The target was a bacterial Nif11 domain-containing protein.

Target sequence: MSTVQPKSEQLKKAVKWISEKRKENPDINLTKLVDQAGFQFDLSPKDSQFLLRLVRDDDSQNSA

Starting nanobody, numbered sequentially along the chain: QVQLQESGGGLVQAGGSLRLSCAASERPFGINAMGWFRQGPGKEREFAAAIRWSNGSTYYADSVKGRFTISRDNDKNTVYLQMNSLKPDDTAVYYCAAGIFFRNPDDEEEYLILYWGQGTQVTVSS

The predicted pose of the binder on its target:
């Protein structure tokens, strides 16, 4: 089994920030939040793609 | 804040079994999986097992395949690790983890762990 671990504490902060924003407003536009997180946490393009994949994942939709 | 509460660790003889439990205080957006990592004496923390929430997909390290089984109880936000045929090499602190797992096309897995439990000791004697 091979695993690839995303590296940054900034990515962890970004995910947690999106979670808080979604909790505050369940109807919020998640794709716009990913854009905002990219700027706020200075994310690489790779880390931003990880967030975009996350907001489109079915399990993420069920956790609220 | 997500809090992870582990239980079930202890001392067992080789060949025996233990069942670990980990309850999450909540499931906020951004967590699609829970599981366990372990850290044996003098070793780095290593992945052991994980399970995705909605589809139940499981992931196992090669060292535990066939002996460990991960499962979950949706109603309790709880995951279980059934550990059978335990060996002295399984001695470790087992940490519950909650985060994000994705399977990539080449059977590679990416993960990001957002929350860790405090750990529970499992000791397997001969």
């Amino acid at each position: 089994m091979s695993t690839v671990q995303p590296k940054s504490e900034q990515l962890k902060k970004a995910v947690k920030w999106i979670s808080e924003k979604r909790k505050e407003n369940p109807d919020i536009n998640l794709t716009k939040l990913v854009d905002q997180a990219g700027f706020q946490f200075d994310l690489s393009p790779k880390d931003s793609q990880f967030l975009l994949r996350l907001v489109r994942d079915d399990d993420s939709q069920n956790s609220a | 804040q997500v809090q992870l509460q582990e239980s079930g660790g202890g001392l067992v003889q080789a060949g025996g079994s233990l069942r670990l439990s980990c309850a999450a205080s909540e499931r906020p957006f951004g967590i699609n999986a829970m599981g366990w990592f372990r850290q044996g004496p003098g070793k780095e923390r290593e992945f052991a097992a994980a399970i995705r929430w909605s589809n139940g997909s499981t992931y196992y390290a090669d060292s535990v395949k066939g002996r460990f089984t991960i499962s979950r109880d949706n109603d309790k936000n709880t995951v279980y690790l059934q550990m059978n045929s335990l060996k002295p090499d399984d001695t470790a602190v087992y940490y519950c983890a909650a985060g994000i797992f994705f399977r990539n096309p080449d059977d590679e897995e990416e993960y990001l762990i957002l929350y860790w439990g405090q750990g529970t000791q499992v000791t397997v004697s001969s």

All structures were computed rather than measured, so every effect on binding is a prediction.

The first variant carried p.Phe102Asn + p.Leu112Val in the binder's CDR3. Phe102 had rested against target Phe50, Arg53, Leu54 and Asp57, and Leu112 against target Leu11, Lys12 and Phe50. Predicted binding after these substitutions was reduced, and the starting design remained the template, the base for further changes. The variant could not be placed reliably on the target, but both new side chains were smaller and may have covered the hydrophobic surface around target Phe50 less well.

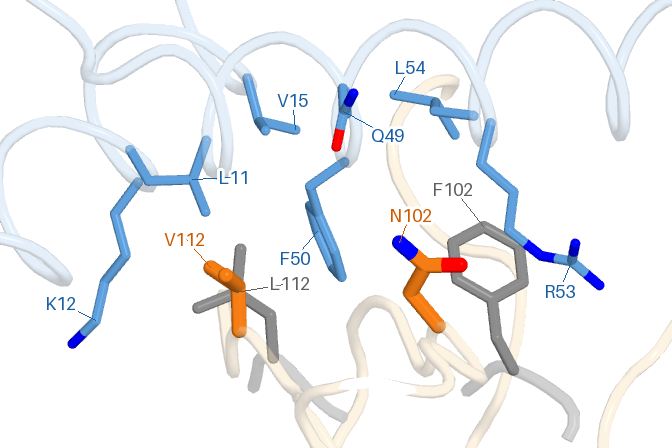
The p.Phe102Asn + p.Leu112Val sites, with old side chains in gray, new ones in orange and target residues, including Leu11, Phe50 and Leu54, in blue. In every panel, a dashed line is a polar contact in that particular model; the text counts only contacts that most of the models share.

In p.Asn32Lys + p.Leu114Glu, the replaced asparagine had touched target Asp59, while the leucine had contacted target Lys12 and Val15 and made a backbone hydrogen bond to Lys16. Relative to the template, this variant was predicted to bind far worse. No dependable binding geometry emerged. Although both new charges looked complementary to nearby target residues, placing glutamate against a valine may have been costly.

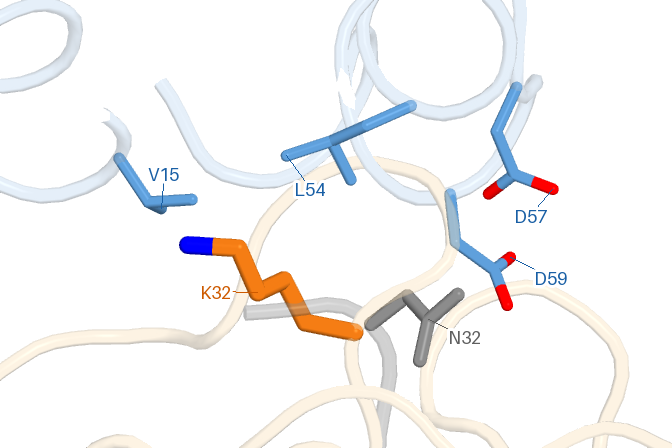
The p.Asn32Lys substitution, overlaid on the earlier pose near target Asp57 and Asp59.

The pair p.Ile100Val + p.Leu112Met altered an isoleucine lying against target Val15, Phe50 and Leu54, and the leucine beside target Leu11, Lys12 and Phe50. With both introduced, the target was expected to find the binder a tighter partner, and this variant became the template. Val100 gave up target Val15, which Met112 and binder Phe29 now reached. Met112 also kept the leucine's contacts and added target Lys7, suggesting that a longer, flexible side chain fitted this patch better.

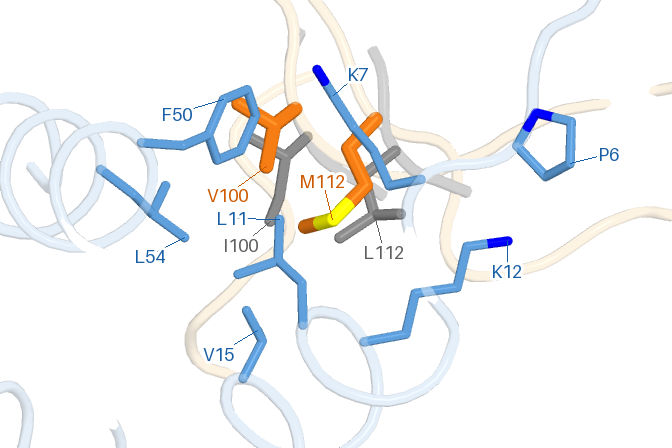
The p.Ile100Val + p.Leu112Met sites with target Lys7, Leu11, Val15, Phe50 and Leu54.

Next, p.Phe102Tyr + p.Asn104Glu changed the ring contacting target Phe50, Arg53, Leu54 and Asp57, and an asparagine that by then had no stable partner. Carrying these, the binder formed a modelled interaction far weaker than the template's. It moved on the target, Tyr102 retained only Phe50, and Glu104 grazed Lys46. Salt bridges from binder Arg52 to target Asp57 and binder Glu110 to target Arg53 disappeared. The rearrangement probably mattered, but could not be assigned to either substitution alone.

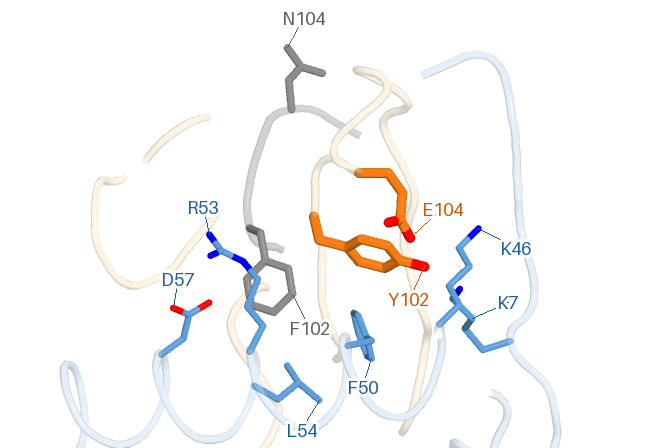
The p.Phe102Tyr + p.Asn104Glu sites with target Lys46, Phe50, Arg53 and Asp57.

Before p.Gly30Leu + p.Phe101Trp + p.Ile113Trp, the glycine had only skimmed target Val15 and Leu54, the phenylalanine had lacked a lasting contact, and the isoleucine had grazed target Lys12. Computed binding after the change was improved, and all three substitutions entered the template. The binder repositioned, with its Leu30 against target Val15, Ile18, Leu54 and Val55, Trp101 against target Asp59, and Trp113 still peripheral. Filling a hydrophobic site that glycine had left open was a plausible explanation, although that substitution was not isolated.

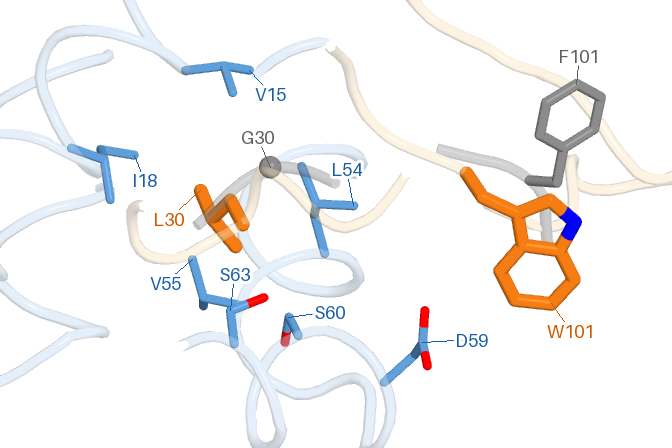
The p.Gly30Leu + p.Phe101Trp sites with target Val15, Ile18, Leu54, Val55 and Asp59.

In p.Arg27Val + p.Ser54Arg, the original arginine had brushed target Ser63 and Ala64, and the serine had hydrogen-bonded to target Asp59. Compared with the template, the variant was predicted to bind much worse. Val27 grazed target Asn62, Arg54 bonded to the backbone of target Asp58, and binder Phe29 lost its backbone hydrogen bond to target Ser19. Despite its suitable charge, arginine may have been too long to replace serine.

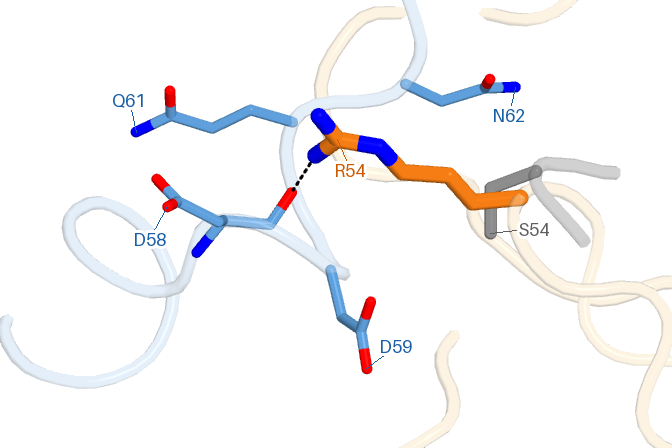
The p.Ser54Arg site beside target Asp58 and Asp59.

The substitutions p.Pro28Asp + p.Asn55Asp replaced a proline lightly touching target Ser19 and an asparagine without a regular partner. The target was expected to find this binder a far looser partner. Asp28 hydrogen-bonded to target Ser19 and Asp55 remained unengaged, while binder Phe29 lost its hold on target Val55 and its backbone bond to Ser19. The rigid proline may have helped to position its neighbour.

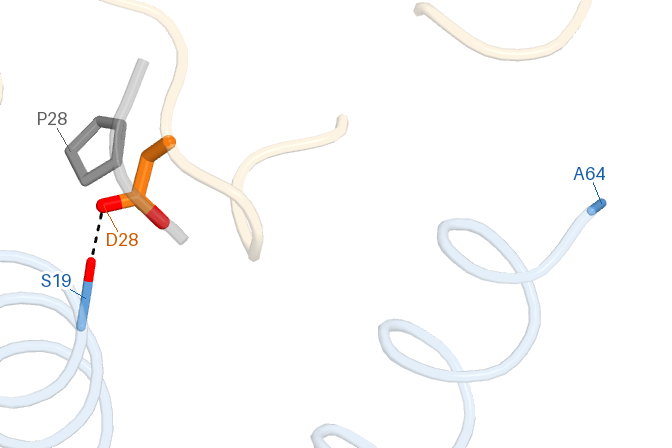
The p.Pro28Asp site with target Ser19 and Ala64.

With p.Leu30Asp + p.Glu110Val, the binder exchanged the leucine seated among target Val15, Ile18, Leu54 and Val55, and a glutamate salt-bridged to target Lys7. The resulting interaction was computed to be far weaker than that of the template. Its geometry was too uncertain to assign contacts, but burying a carboxylate among aliphatic side chains would probably carry a heavy desolvation cost.

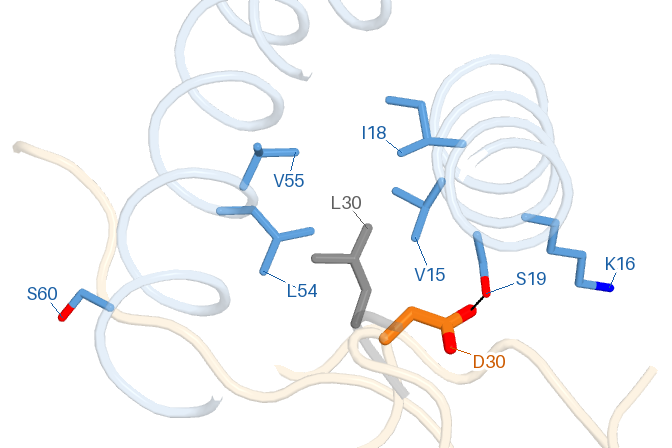
The p.Leu30Asp site among target Val15, Ile18, Leu54 and Val55.

The variant p.Phe29Leu + p.Leu30Asn changed the same leucine and the adjacent phenylalanine, which had contacted the target's Ile18, Ser19, Arg22, Leu30, Val55 and Ser60. Predicted binding afterwards was greatly reduced. In a displaced complex, Leu29 merely grazed target Asp58, while Asn30 met Asp58 and hydrogen-bonded to target Ser19. Binder Arg52 lost its salt bridge to target Asp59. CDR1 had apparently lost its hydrophobic anchor.

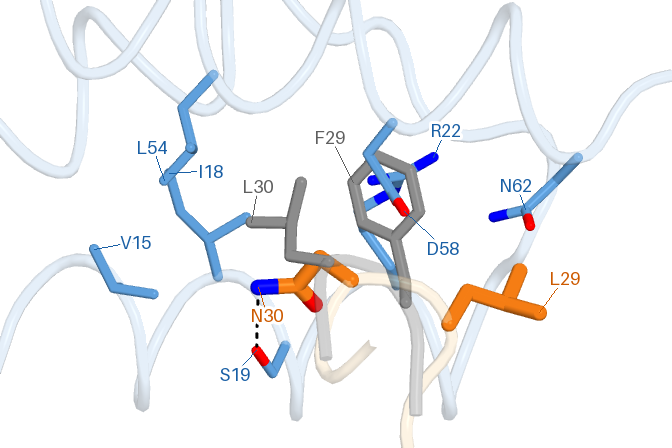
The p.Phe29Leu + p.Leu30Asn sites with target Ile18, Ser19 and Asp58.

The same two residues, which shared target Ile18 and Val55, were replaced in p.Phe29Tyr + p.Leu30Ser. Relative to the template, this pair was predicted to bind far worse. The binder moved, leaving Tyr29 against target Arg22 with its backbone bond to Ser19 intact, and Ser30 in a backbone hydrogen bond with target Asp58. An aromatic ring at binder position 29 seemed insufficient when both side chains became more polar.

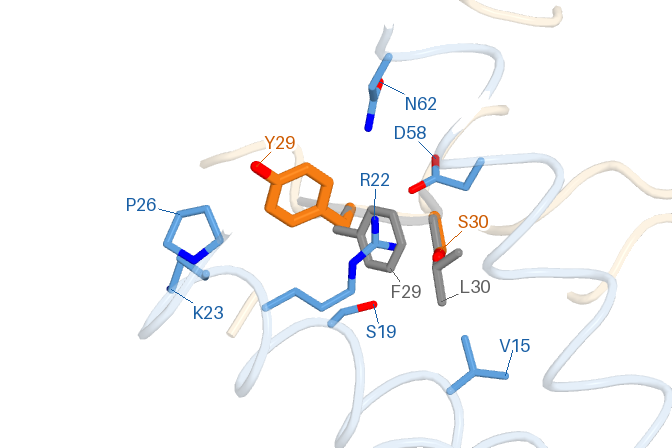
The p.Phe29Tyr + p.Leu30Ser sites with target Ser19, Arg22 and Asp58.

In p.Phe102Tyr + p.Glu108Ser, the phenylalanine had by now been lying against target Lys7 and Phe50, and the glutamate had made no persistent contact. The target was expected to find this binder a tighter partner, and it became the template. Tyr102 kept both contacts and added target Leu54, whereas Ser108 stayed free. Fuller ring packing may have helped. Tyrosine's earlier poor showing had come with another template and with p.Asn104Glu, suggesting that context mattered.

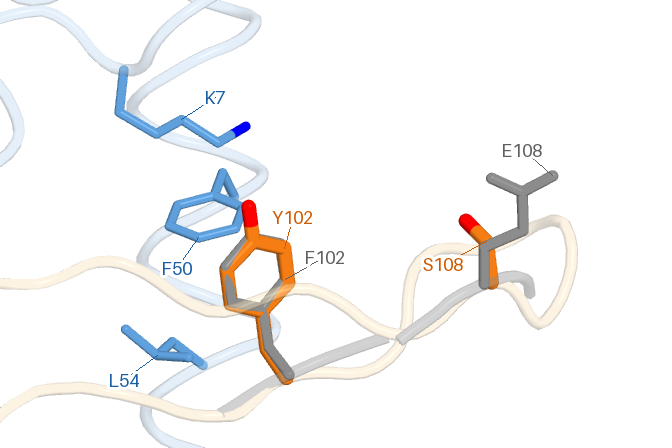
The p.Phe102Tyr + p.Glu108Ser sites with target Lys7, Phe50 and Leu54.

The pair p.Trp113Ser + p.Tyr115Trp replaced a tryptophan skimming target Lys12 and a tyrosine resting on target Lys16. Carrying it, the binder formed a much weaker modelled interaction than the template did. Ser113 was disengaged, Trp115 lay against target Lys12 and Val15, and binder Met112 lost target Leu11. The larger ring at position 115 may have pushed CDR3 out of register, though removing Trp113 could also have contributed.

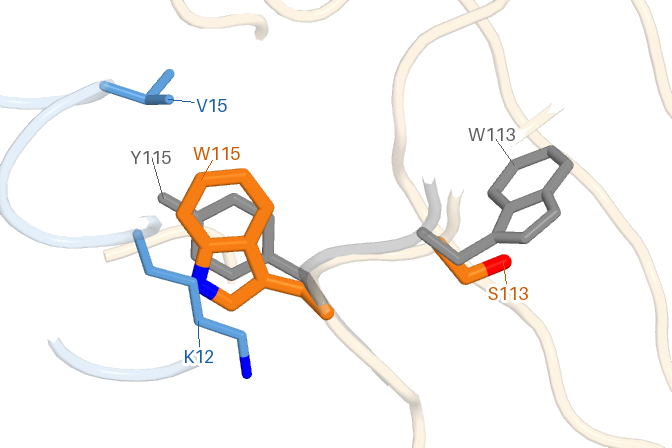
The p.Trp113Ser + p.Tyr115Trp sites near target Lys12 and Val15, with the previous binder overlaid on the new pose.

Before p.Leu30Ile + p.Asn32Leu + p.Met112Leu, binder Leu30 had filled its hydrophobic site, Asn32 had hydrogen-bonded to target Asp59, and Met112 had spanned target Lys7, Leu11, Lys12, Val15 and Phe50. Computed binding after these substitutions was sharply reduced. In the rearranged complex, Ile30 touched target Val15 and Ser19, Leu32 touched target Leu54, and Leu112 kept only target Leu11 and Lys12. Hydrophobicity alone apparently could not replace side-chain shape and a polar bond.

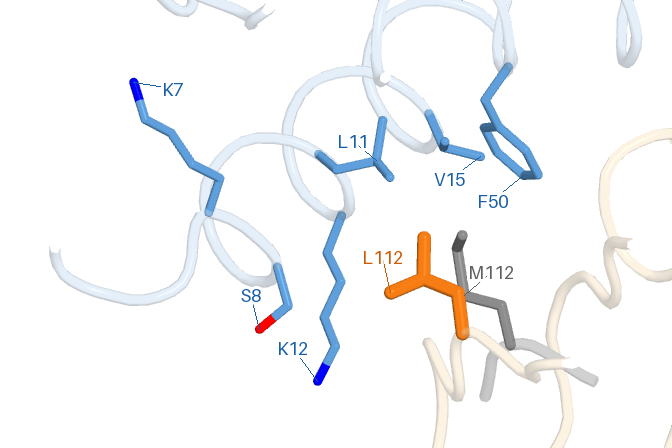
The p.Met112Leu site with target Lys7, Leu11, Lys12, Val15 and Phe50.

In p.Glu26Lys + p.Pro28Ala, the glutamate had paired with target Lys23 while lying near the like-charged Glu20, and the proline had brushed target Ser19. Against the template, the variant was predicted to bind worse. Lys26 formed a salt bridge with target Glu20, and Ala28 made only glancing contacts. Binder Phe29 traded target Ser60 for Ala64 and binder Leu30 lost target Val15, so disturbed packing may have outweighed the relief of repulsion.

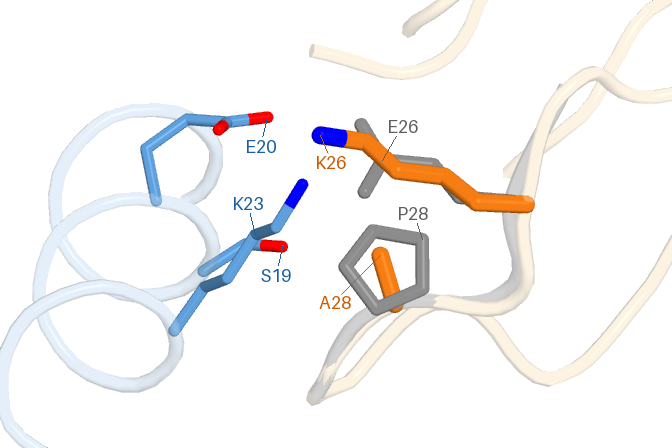
The p.Glu26Lys + p.Pro28Ala sites with target Ser19, Glu20 and Lys23.

Both residues replaced in p.Asn32Tyr + p.Ser54Asn had hydrogen-bonded to target Asp59. With these substitutions built in, the target was expected to find the binder a looser partner. Both new side chains lay against target Gln61 instead, suggesting that the larger groups could not reproduce the bonding geometry around the aspartate.

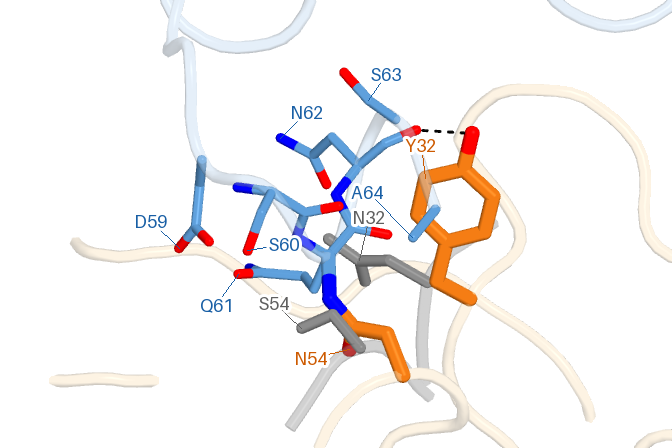
The p.Asn32Tyr + p.Ser54Asn sites with target Asp59 and Gln61.

The variant p.Leu30Ser + p.Asn55Asp altered the leucine contacting target Val15, Ile18, Leu54 and Val55, together with the unengaged CDR2 asparagine. Its computed interaction with the target was far weaker than the template's. Ser30 only grazed target Asp58, Asp55 found no partner, and binder Phe29 slipped away from the target's Ile18, Leu30 and Val55. The binder's leucine had probably helped seat that ring, although a cost from p.Asn55Asp could not be excluded.

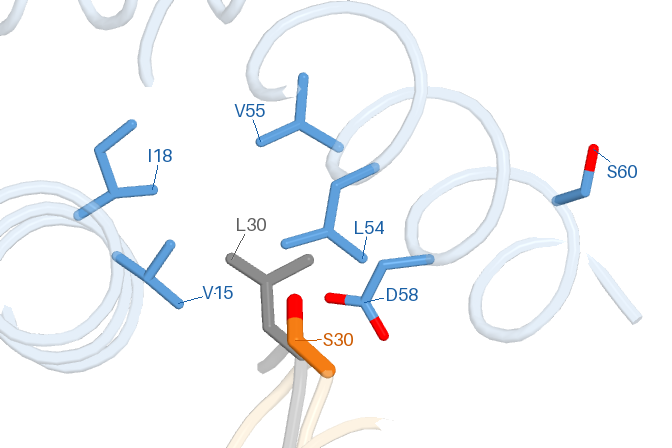
The p.Leu30Ser site with target Val15, Ile18, Val55 and Asp58.

The substitutions p.Val100Ile + p.Met112Leu restored starting residues where valine had touched target Leu54 and methionine had reached target Lys7, Leu11, Lys12, Val15 and Phe50. Predicted binding after the reversion was reduced. Ile100 kept the valine's contact, but Leu112 missed target Leu11 and Val15, again consistent with a benefit from methionine's reach.

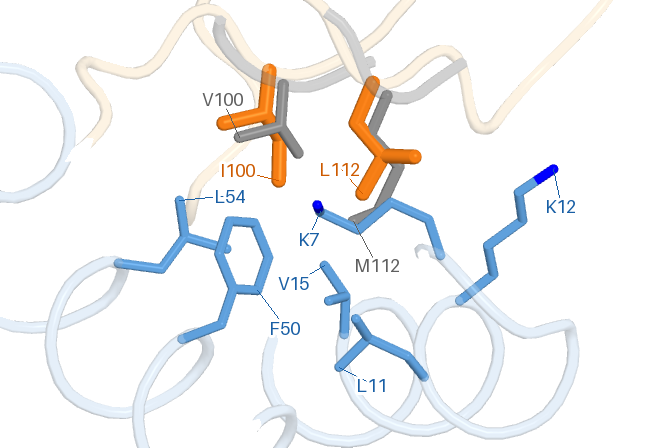
The p.Val100Ile + p.Met112Leu sites with target Leu11, Val15, Phe50 and Leu54.

In p.Pro28Gly + p.Phe29Asn + p.Leu30Asp, the proline had skimmed target Ser19, and the other two residues had covered the patch around target Ile18 and Val55. Relative to the template, the variant was predicted to bind far worse. Gly28 and Asn29 lay by target Ser19, while Asp30 paired with target Arg22 but approached the like-charged Asp58. The displaced binder also lost its polar bonds to target Asp59, suggesting that these depended on a well-seated CDR1.

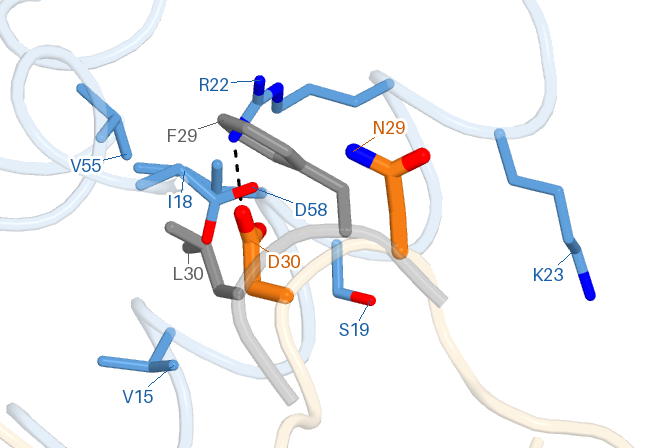
The p.Phe29Asn + p.Leu30Asp sites with target Ile18, Ser19, Arg22 and Asp58.

The best design overall carried p.Gly30Leu + p.Ile100Val + p.Phe101Trp + p.Phe102Tyr + p.Glu108Ser + p.Leu112Met + p.Ile113Trp. Its interface was modelled with confidence, and it was predicted to bind far better than the starting nanobody.

Final sequence: QVQLQESGGGLVQAGGSLRLSCAASERPFLINAMGWFRQGPGKEREFAAAIRWSNGSTYYADSVKGRFTISRDNDKNTVYLQMNSLKPDDTAVYYCAAGVWYRNPDDSEEYMWLYWGQGTQVTVSS

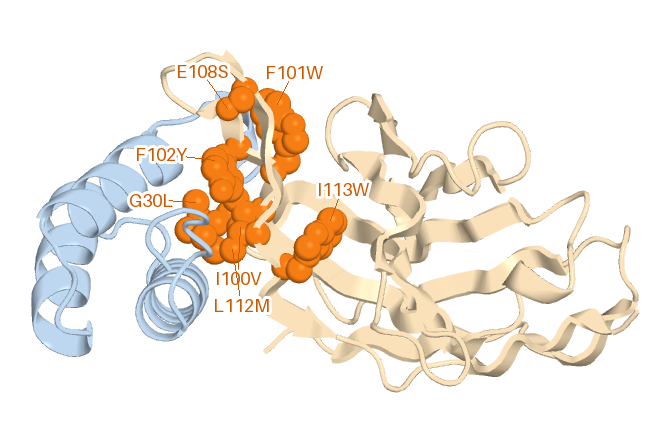
The final complex, with the target in pale blue, the binder in pale orange and side chains differing from the start as orange spheres.

Taken together, the predictions favored hydrophobic coverage of the target's helices by two binder loops. In CDR1, this meant phenylalanine at position 29 and leucine at 30, over target Ile18 and Val55. In CDR3, it meant a small aliphatic residue at 100 against target Leu54, an aromatic ring at 102 against target Phe50, and a flexible methionine at 112 reaching target Leu11 and Val15, with Leu114 and Tyr115 beside target Lys16. Around target Asp59, the preferred binder residues were the compact hydrogen-bonding Asn32 and Ser54 and the positively charged Arg52. The predictions disfavored variants that put polar or charged residues at 29 and 30, enlarged 32, 54 or 115, or replaced Pro28, even where a new hydrogen bond or salt bridge formed.